Side-chain swaps in a nanobody against a Eubacterium zinc-ribbon protein

The nanobody covered a face built mostly from β-strands, where valine, leucine and isoleucine side chains lay among charged and polar residues, with loops at the edges. This surface belonged to a zinc-ribbon domain-containing protein from Eubacterium, and the sequence used may represent just one domain of it. All structures and binding effects described here came from computation, and none was measured.

Target sequence: MTKAAKGRRFLREESKDGIVNKKQKDHTYRGVLQEIKLQSIENSRGAPICQYVFVIRQKWRLNIFIFKGVLEHDLRQFFSPGDRVTHYKGFPIPVKRGSIGPLTVCMDCGQLVKSSAHSCPYCGCVIHLEG

Starting nanobody sequence: QVQLQESGGGLVQAGGSLRLSCAASGSTENILKTDWDRQAPGKQRELVATILWTGKANYADSVKGRFTISRDNAKNTVYLQMNSLKPEDTAVYYCNAKQLTRTGDPADYWGQGTQVTVSS

Backbone model:
């Protein structure tokens, strides 16, 4: 039966390799940081930028998030495998739970900001404090 | 570009074993993880096992203790050893690799799938 003839339409626009089994839409969840990787890449103008790969475990799923940017600090100094984190929908950088130092990493732009700030002074992102 | 080829599927009696292979060819650098997914008729594709570039692995609860994912870097091949197979494991098994391209963008590649049928 072709896509149009069956009363079921949700398979019609999927690729042969399993689009029907698409991964969940992004959502906010608590998880564990499994890995963090840093590499340098070039933007379209040949300038170097940082690329960070975050692997966050939600139950048994391993989800990958990519942050690209220019930072004066190394995010690997602020994140370690095993850290308990929250992933916020739409943001590449997780927020650590439990330990609250005087500075935290903005989940949007990656800048170091005061943990007591309401919002990031660089990009306006709300600062989430995780107890 | 990465091409993935699954093999090792077939018909096996309950309690039996199979080893699936996912051979990667082409530009295989910077593969961050390789997953085995499966899809039974009329069901959504589900993640079965995953292995990261570090060798760290994780498994769906339904297969823990029975399935083992591993990697042979010299052969650019990821394996799924499936033991104590049950009729509920009957599905098409797909491998998927997530790669960072040289511009740093994520790319996903899927194999064509290999059928595993477990008879009672």
């Amino acid at each position: 039966m072709t896509k149009a003839a069956k009363g079921r339409r949700f398979l019609r626009e999927e690729s042969k390799d399993g689009i029907v089994n698409k991964k969940q839409k992004d959502h906010t969840y608590r998880g564990v940081l499994q890995e963090i990787k840093l590499q340098s890449i070039e933007n379209s103008r040949g300038a170097p930028i940082c690329q960070y790969v975050f692997v966050i475990r939600q139950k048994w799923r391993l989800n990958i998030f990519i942050f690209k940017g220019v930072l004066e600090h190394d995010l690997r100094q602020f994140f370690s495998p095993g850290d308990r984190v929250t992933h916020y929908k739409g943001f590449p950088i997780p927020v650590k739970r439990g330990s609250i130092g005087p500075l935290t990493v903005c989940m949007d732009c990656g800048q170091l900001v005061k943990s007591s700030a309401h919002s990031c002074p660089y990009c306006g992102c709300v600062i989430h404090l995780e107890g | 570009q990465v091409q993935l080829q699954e093999s090792g599927g077939g018909l096996v009696q309950a309690g039996g074993s199979l080893r699936l292979s996912c051979a990667a060819s082409g530009s295989t650098e910077n593969i961050l993880k390789t997953d085995w997914d499966r899809q039974a008729p009329g069901k959504q594709r589900e993640l079965v096992a995953t292995i990261l570039w570090t060798g760290k692995a994780n498994y769906a609860d339904s297969v823990k203790g029975r399935f083992t994912i591993s990697r042979d870097n010299a052969k650019n091949t990821v394996y799924l050893q499936m033991n104590s197979l049950k009729p509920e494991d009957t599905a098409v098994y797909y491998c998927n690799a997530k790669q960072l391209t040289r511009t740093g963008d994520p790319a996903d590649y899927w194999g064509q799938g290999t059928q595993v049928t477990v008879s009672s």

Residues are numbered sequentially along each chain, without an antibody numbering scheme. In the starting model, the binder's CDR1 placed Leu32 against the target's Val53 and Ile64 and paired Asp35 with target Lys23. CDR2 lay over the target's Glu35, Val55, Trp60 and Leu62, while CDR3 reached target Gln51, Ile64 and Lys68. Each variant carried a single swap and was compared with the template, meaning the best design up to that point.

Variant 1. Swapping threonine 103 to leucine in CDR3 left predicted binding essentially unchanged. The threonine had only grazed the target's Ile41 and Lys68. With leucine there, the backbone formed a hydrogen bond to Lys68, and the binder's Pro106 settled against target Ile66. Neither contact involved the new side chain, which suggested that the added hydrophobic bulk had found little to cover. The starting design remained the template.

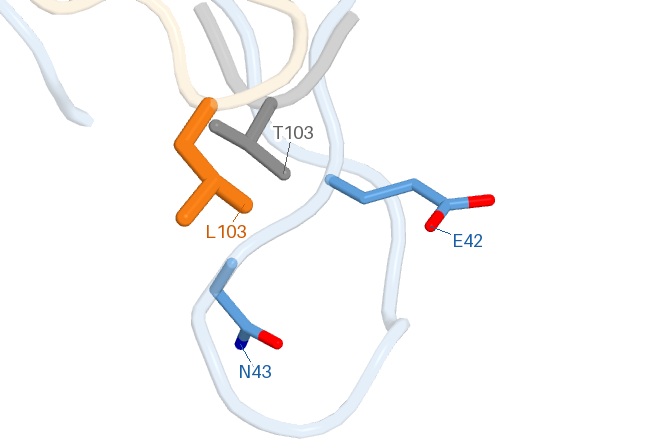
Threonine 103 to leucine near the target's Glu42 and Asn43, with the old side chain in gray, the new one in orange and target residues in blue. Dashes in these pictures mark polar contacts in a single prediction; some don't hold up in repeat predictions, and the text doesn't count them.

Variant 2. Changing leucine 100 to isoleucine, also in CDR3, gave a predicted loss. The leucine had made light contact with the target's Gln39, Gln51, Val53 and Ile66, whereas the variant could not be placed on the target with confidence. Isoleucine is the same size as leucine but branches closer to the backbone, so the site may have been sensitive to shape. Leucine was kept.

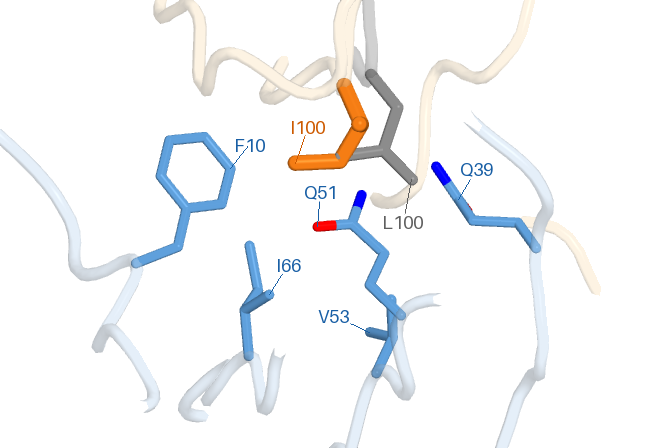
Leucine 100 to isoleucine, shown with the target's Phe10, Gln39, Gln51, Val53 and Ile66.

Variant 3. With threonine 103 changed to tryptophan, the nanobody was predicted to bind about as well as before. The large ring merely brushed the target's Ile41 and Lys68, just as threonine had, although the binder shifted and its Pro106 again met target Ile66. A position that accepts such different sizes without forming close side-chain contacts probably faces mostly solvent. The swap was not carried forward.

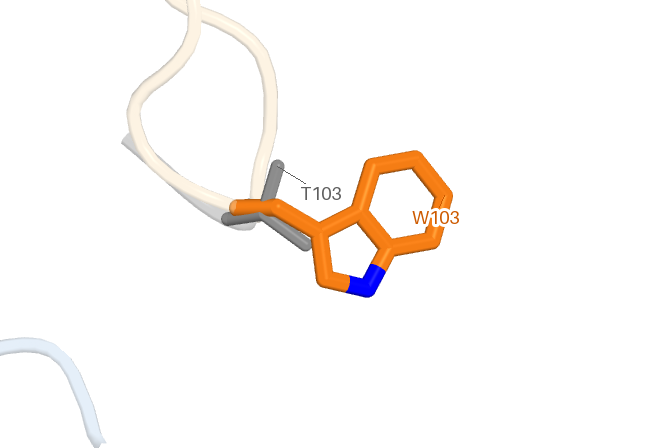
Threonine 103 to tryptophan, with no target residue near enough to be drawn.

Variant 4. Replacing the next residue, glycine 104, with tyrosine produced a large predicted loss. The glycine backbone had hydrogen-bonded to the target's Gln51, and with tyrosine no reliable binding arrangement emerged. Glycine can approach a surface closely and adopt backbone angles that other residues find costly. The ring may therefore have crowded the target or distorted CDR3, and the template stayed as it was.

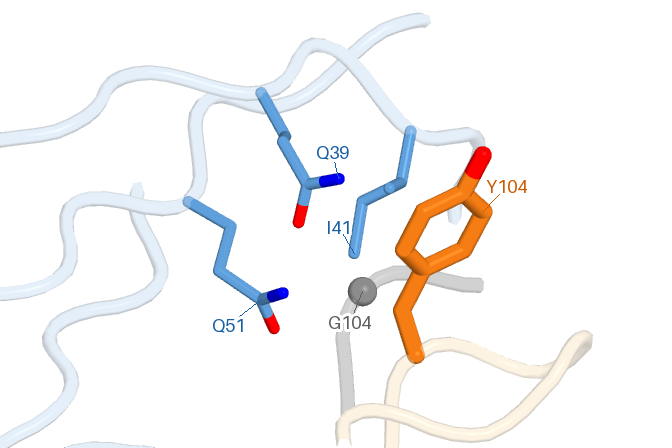
Glycine 104 to tyrosine, shown with the target's Gln39, Ile41 and Gln51.

Variant 5. When tyrosine 59 in CDR2 was changed to valine, the modelled interaction became much stronger. Both residues made only glancing contact with the target's Trp60, so the local contacts did not explain the gain. The binder did shift: its Lys56 packed against target Glu35, its Asn58 left target Leu62, and its Lys98 came near the like charge of target Lys23. Valine may have acted indirectly, by altering how CDR2 sat on the strands. This variant became the template.

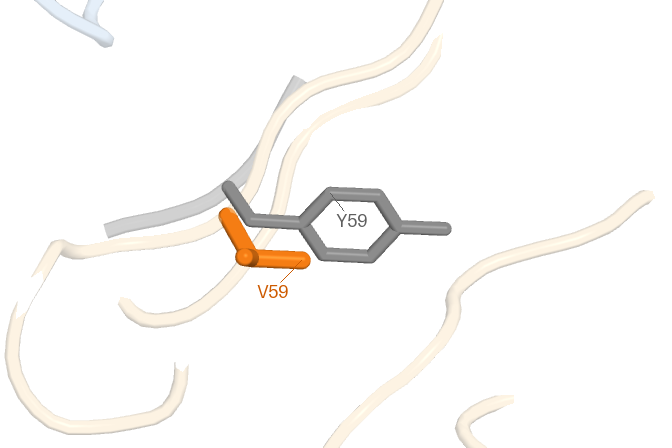
Tyrosine 59 to valine, where no target residue lies within drawing distance.

Variant 6. The swap of asparagine 58 to glycine, next door in CDR2, brought a large predicted gain. Asparagine had packed against the target's Trp60 and hydrogen-bonded to its backbone, while glycine only skimmed target Arg57, Trp60 and Leu62. In the resulting shift, the binder's Ala57 formed a backbone hydrogen bond to Arg57, its Asn30 bonded to target Gln39, and its Lys98 moved away from target Lys23 and rested on Ile64. Binder Asp37 stopped packing on Lys23, and binder Gly104 lost a backbone bond to target Lys68. Removing the side chain plausibly let the binder seat itself better, outweighing the contacts given up. Gly58 joined Val59 in the template.

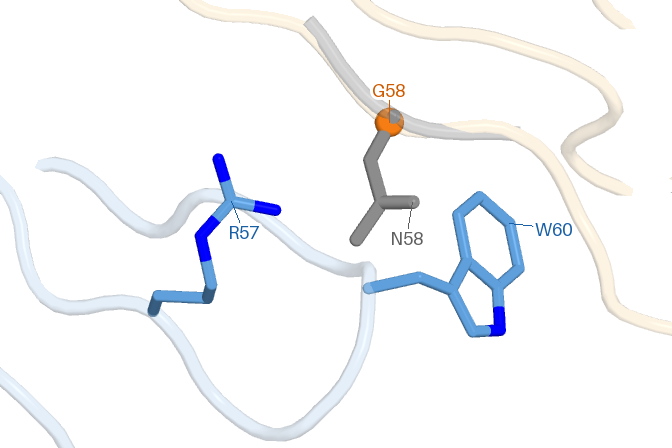
Asparagine 58 to glycine beside the target's Arg57 and Trp60, with the earlier binder superimposed on the new pose.

Variant 7. Predicted binding was unchanged by swapping tyrosine 109 to valine at the end of CDR3. Neither residue held a lasting contact with the target, so trading an aromatic ring for a small branched group apparently had little to act on. The template kept its tyrosine.

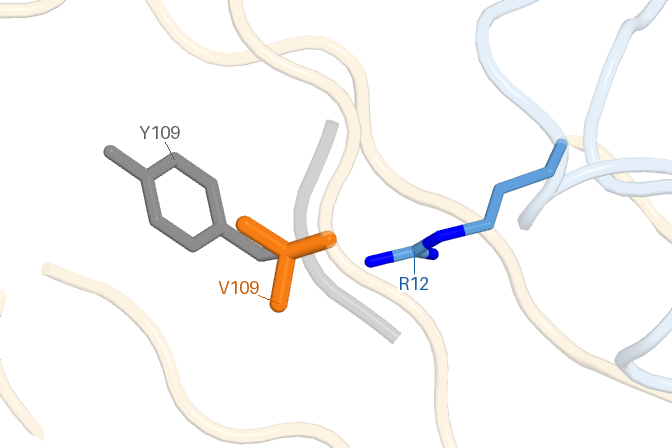
Tyrosine 109 to valine, shown with the target's Arg12.

Variant 8. Threonine 103 to leucine, now tested on the template containing Gly58 and Val59, was computed to be neutral. Threonine and leucine both hydrogen-bonded to the target's Lys68 through the backbone, a contact that requires no particular side chain. Elsewhere, the binder's Asn30 lost its bond to target Gln39 at no evident cost. Threonine stayed.

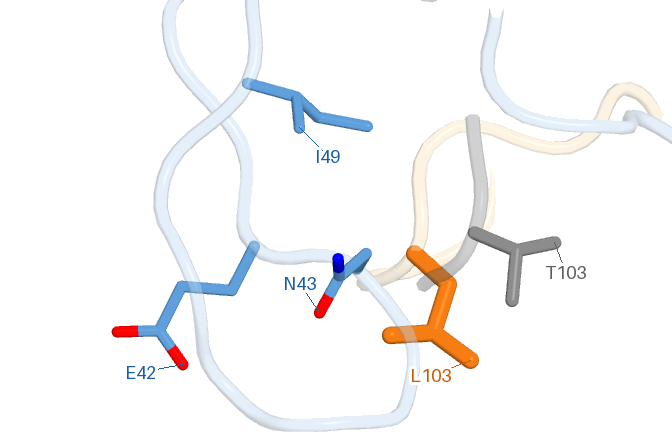
Threonine 103 to leucine, shown with the target's Glu42, Asn43 and Ile49.

Variant 9. Exchanging leucine 100 for methionine weakened the modelled interaction. In this template the leucine packed against the target's Gln39 and Ile41, but the longer, more flexible methionine lay against Gln51 and Ile66 instead. The binder moved, gaining a hydrogen bond from its Arg45 to the backbone of target Val20 while losing those from its Asn30 to Gln39 and from its Thr103 to Lys68. Together with the isoleucine result, this suggested that leucine's shape mattered beyond its hydrophobicity. The swap was discarded.

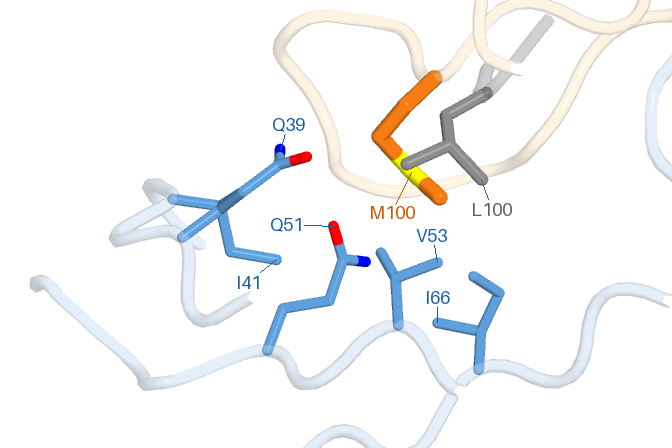
Leucine 100 to methionine among the target's Gln39, Ile41, Gln51, Val53 and Ile66.

Variant 10. The change of aspartate 105 to leucine in CDR3 was computed to be unfavorable. Aspartate had formed a salt bridge with the target's Lys68, a residue that leucine scarcely reached. The likely cost was giving up a charge pair without gaining nonpolar packing in return. Aspartate was retained.

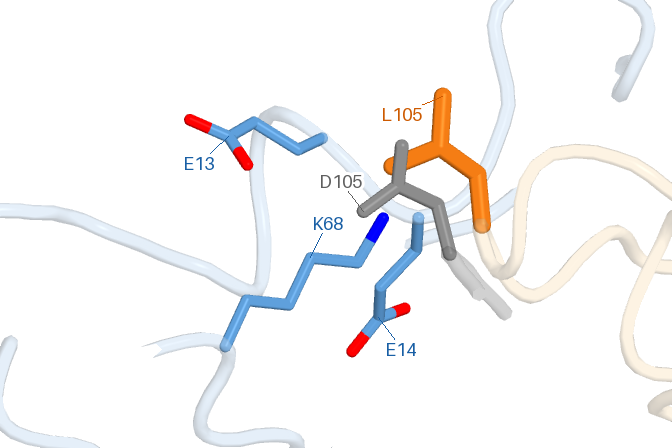
Aspartate 105 to leucine, shown with the target's Glu13, Glu14 and Lys68.

Variant 11. Trimming lysine 56 to alanine in CDR2 made no appreciable difference to predicted binding. The lysine had packed against the target's Glu35, formed a salt bridge with it and hydrogen-bonded to the backbone of target Gln34. Alanine simply rested on Gln34. Exposed charge pairs can contribute little because water competes for both partners, which may have been the case here. The template was not altered.

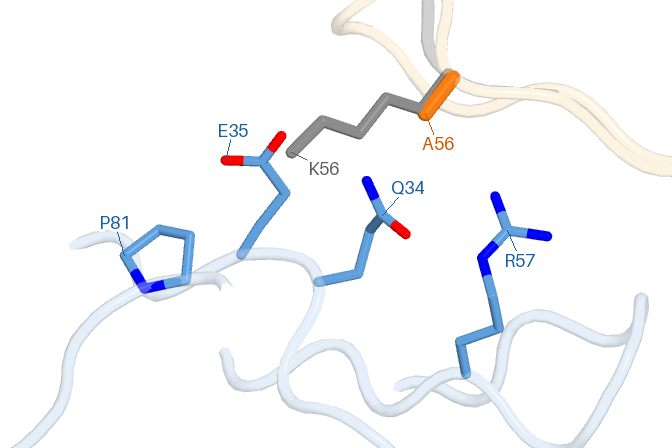
Lysine 56 to alanine, shown with the target's Gln34, Glu35, Arg57 and Pro81.

Variant 12. With lysine 98 swapped to leucine in CDR3, the nanobody was predicted to bind better. Lysine had packed against the target's Ile64, and leucine kept that contact while also reaching target Val20. The binder shifted so that its Asp37 packed on target Lys23, its Asn96 hydrogen-bonded to that same lysine, and its Lys56 lay against target Gln34. In exchange, binder Asn30 and Leu100 lost contacts with target Gln39, and binder Lys33 left target Leu62. A nonpolar side chain probably suited the Val20 and Ile64 patch better, and removing a positive charge may have eased the approach to Lys23. Leu98 entered the template.

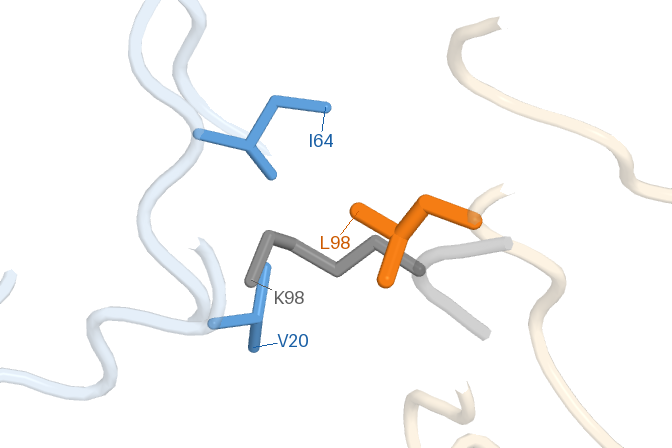
Lysine 98 to leucine beside the target's Val20 and Ile64.

Variant 13. Enlarging alanine 57 to tryptophan in CDR2 gave neither a predicted gain nor a loss. Both residues made the same backbone hydrogen bond to the target's Arg57, and the ring added no steady packing. The position seemed to contribute through its main chain, and alanine remained.

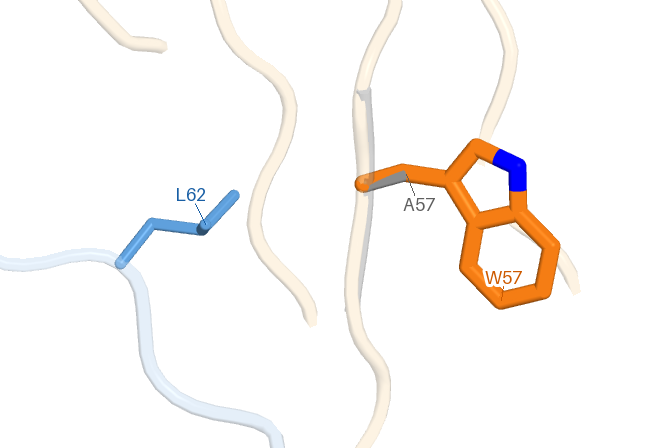
Alanine 57 to tryptophan, shown with the target's Leu62.

Variant 14. After proline 106 in CDR3 was changed to isoleucine, the modelled interaction was about as strong as before. Proline had packed against the target's Val20 and Ile66, and isoleucine kept only Ile66. The binder gained packing from Leu32 to target Lys37 and from Leu100 to target Gln39, along with a backbone bond from Thr101 to Gln39. However, its Leu98 left target Ile64, and its Asp105 lost the salt bridge to target Lys68. These changes appeared to cancel, and proline was kept.

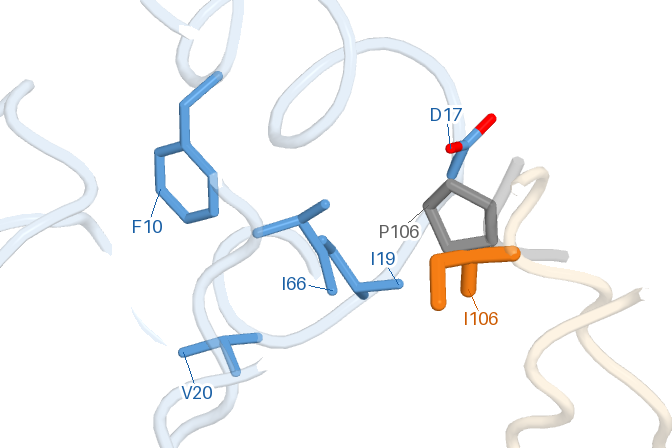
Proline 106 to isoleucine, shown with the target's Phe10, Asp17, Ile19, Val20 and Ile66.

Variant 15. Converting threonine 54 to aspartate in CDR2 sharply reduced predicted binding. Threonine had packed against the target's Glu35 and hydrogen-bonded to it, whereas aspartate put a negative charge beside that glutamate. The binder's Lys56 also lost its packing on Glu35 and its bond to the backbone of target Gln34, while binder Asn96 gained packing on target Lys23. Since removing the Lys56 side chain had been tolerated, turning a hydrogen bond into a repulsion was the likelier cause. The swap was rejected.

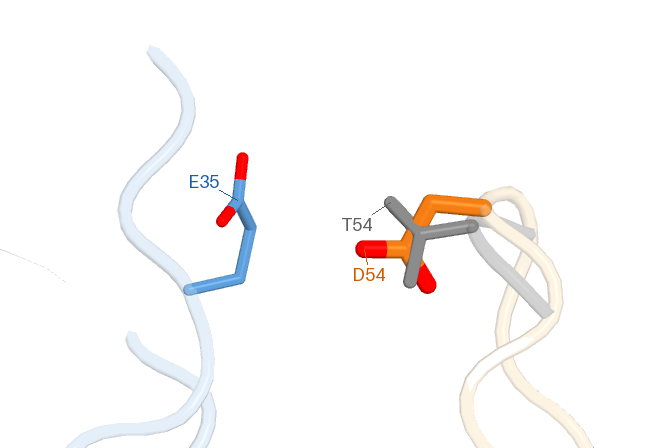
Threonine 54 to aspartate next to the target's Glu35.

The best design overall was variant 12, which combined asparagine 58 to glycine, tyrosine 59 to valine and lysine 98 to leucine. It was predicted to bind far better than the starting nanobody, and its interface was modelled with confidence.

Final nanobody sequence: QVQLQESGGGLVQAGGSLRLSCAASGSTENILKTDWDRQAPGKQRELVATILWTGKAGVADSVKGRFTISRDNAKNTVYLQMNSLKPEDTAVYYCNALQLTRTGDPADYWGQGTQVTVSS

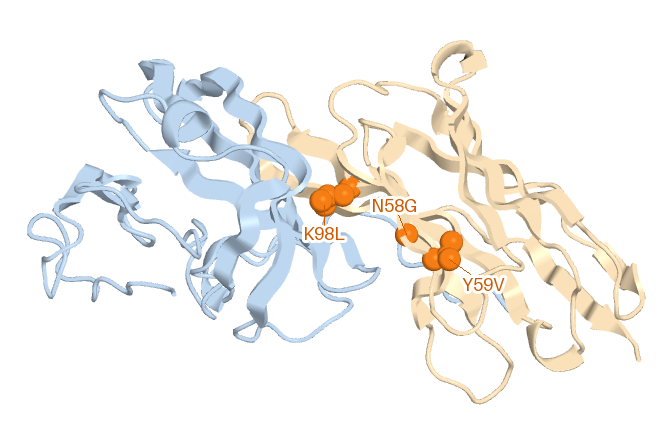
The whole final complex, with the target in pale blue, the binder in pale orange and the side chains that differ from the start as orange spheres.

For this target, the predictions favored nonpolar side chains over the hydrophobic part of the face. The binder's Leu32 covered target Val53 and Ile64, Leu52 and Trp53 met target Val55, Thr50 and Leu52 met target Leu62, and Leu47 lay against target Trp60 and Arg61, although none of these binder positions was varied. In CDR3, leucine was preferred to lysine at position 98, facing target Val20 and Ile64, and to isoleucine or methionine at position 100. In CDR2, the smaller Gly58 and Val59 were favored, apparently for how they let the binder sit, since neither made a firm contact itself.

At the charged rim, the predictions favored a neutral hydrogen-bond donor such as binder Thr54 beside target Glu35, and an acid at binder position 105 near target Lys68. Target Lys23 was met by the binder's Asp35, Asp37, Asn96 and Trp110, which were also left untested. The swaps to avoid were a negative charge at binder position 54, a bulky replacement for Gly104 near target Gln51, and a nonpolar one for Asp105. Those tried at binder positions 56, 57, 103, 106 and 109 were tolerated but offered no predicted gain.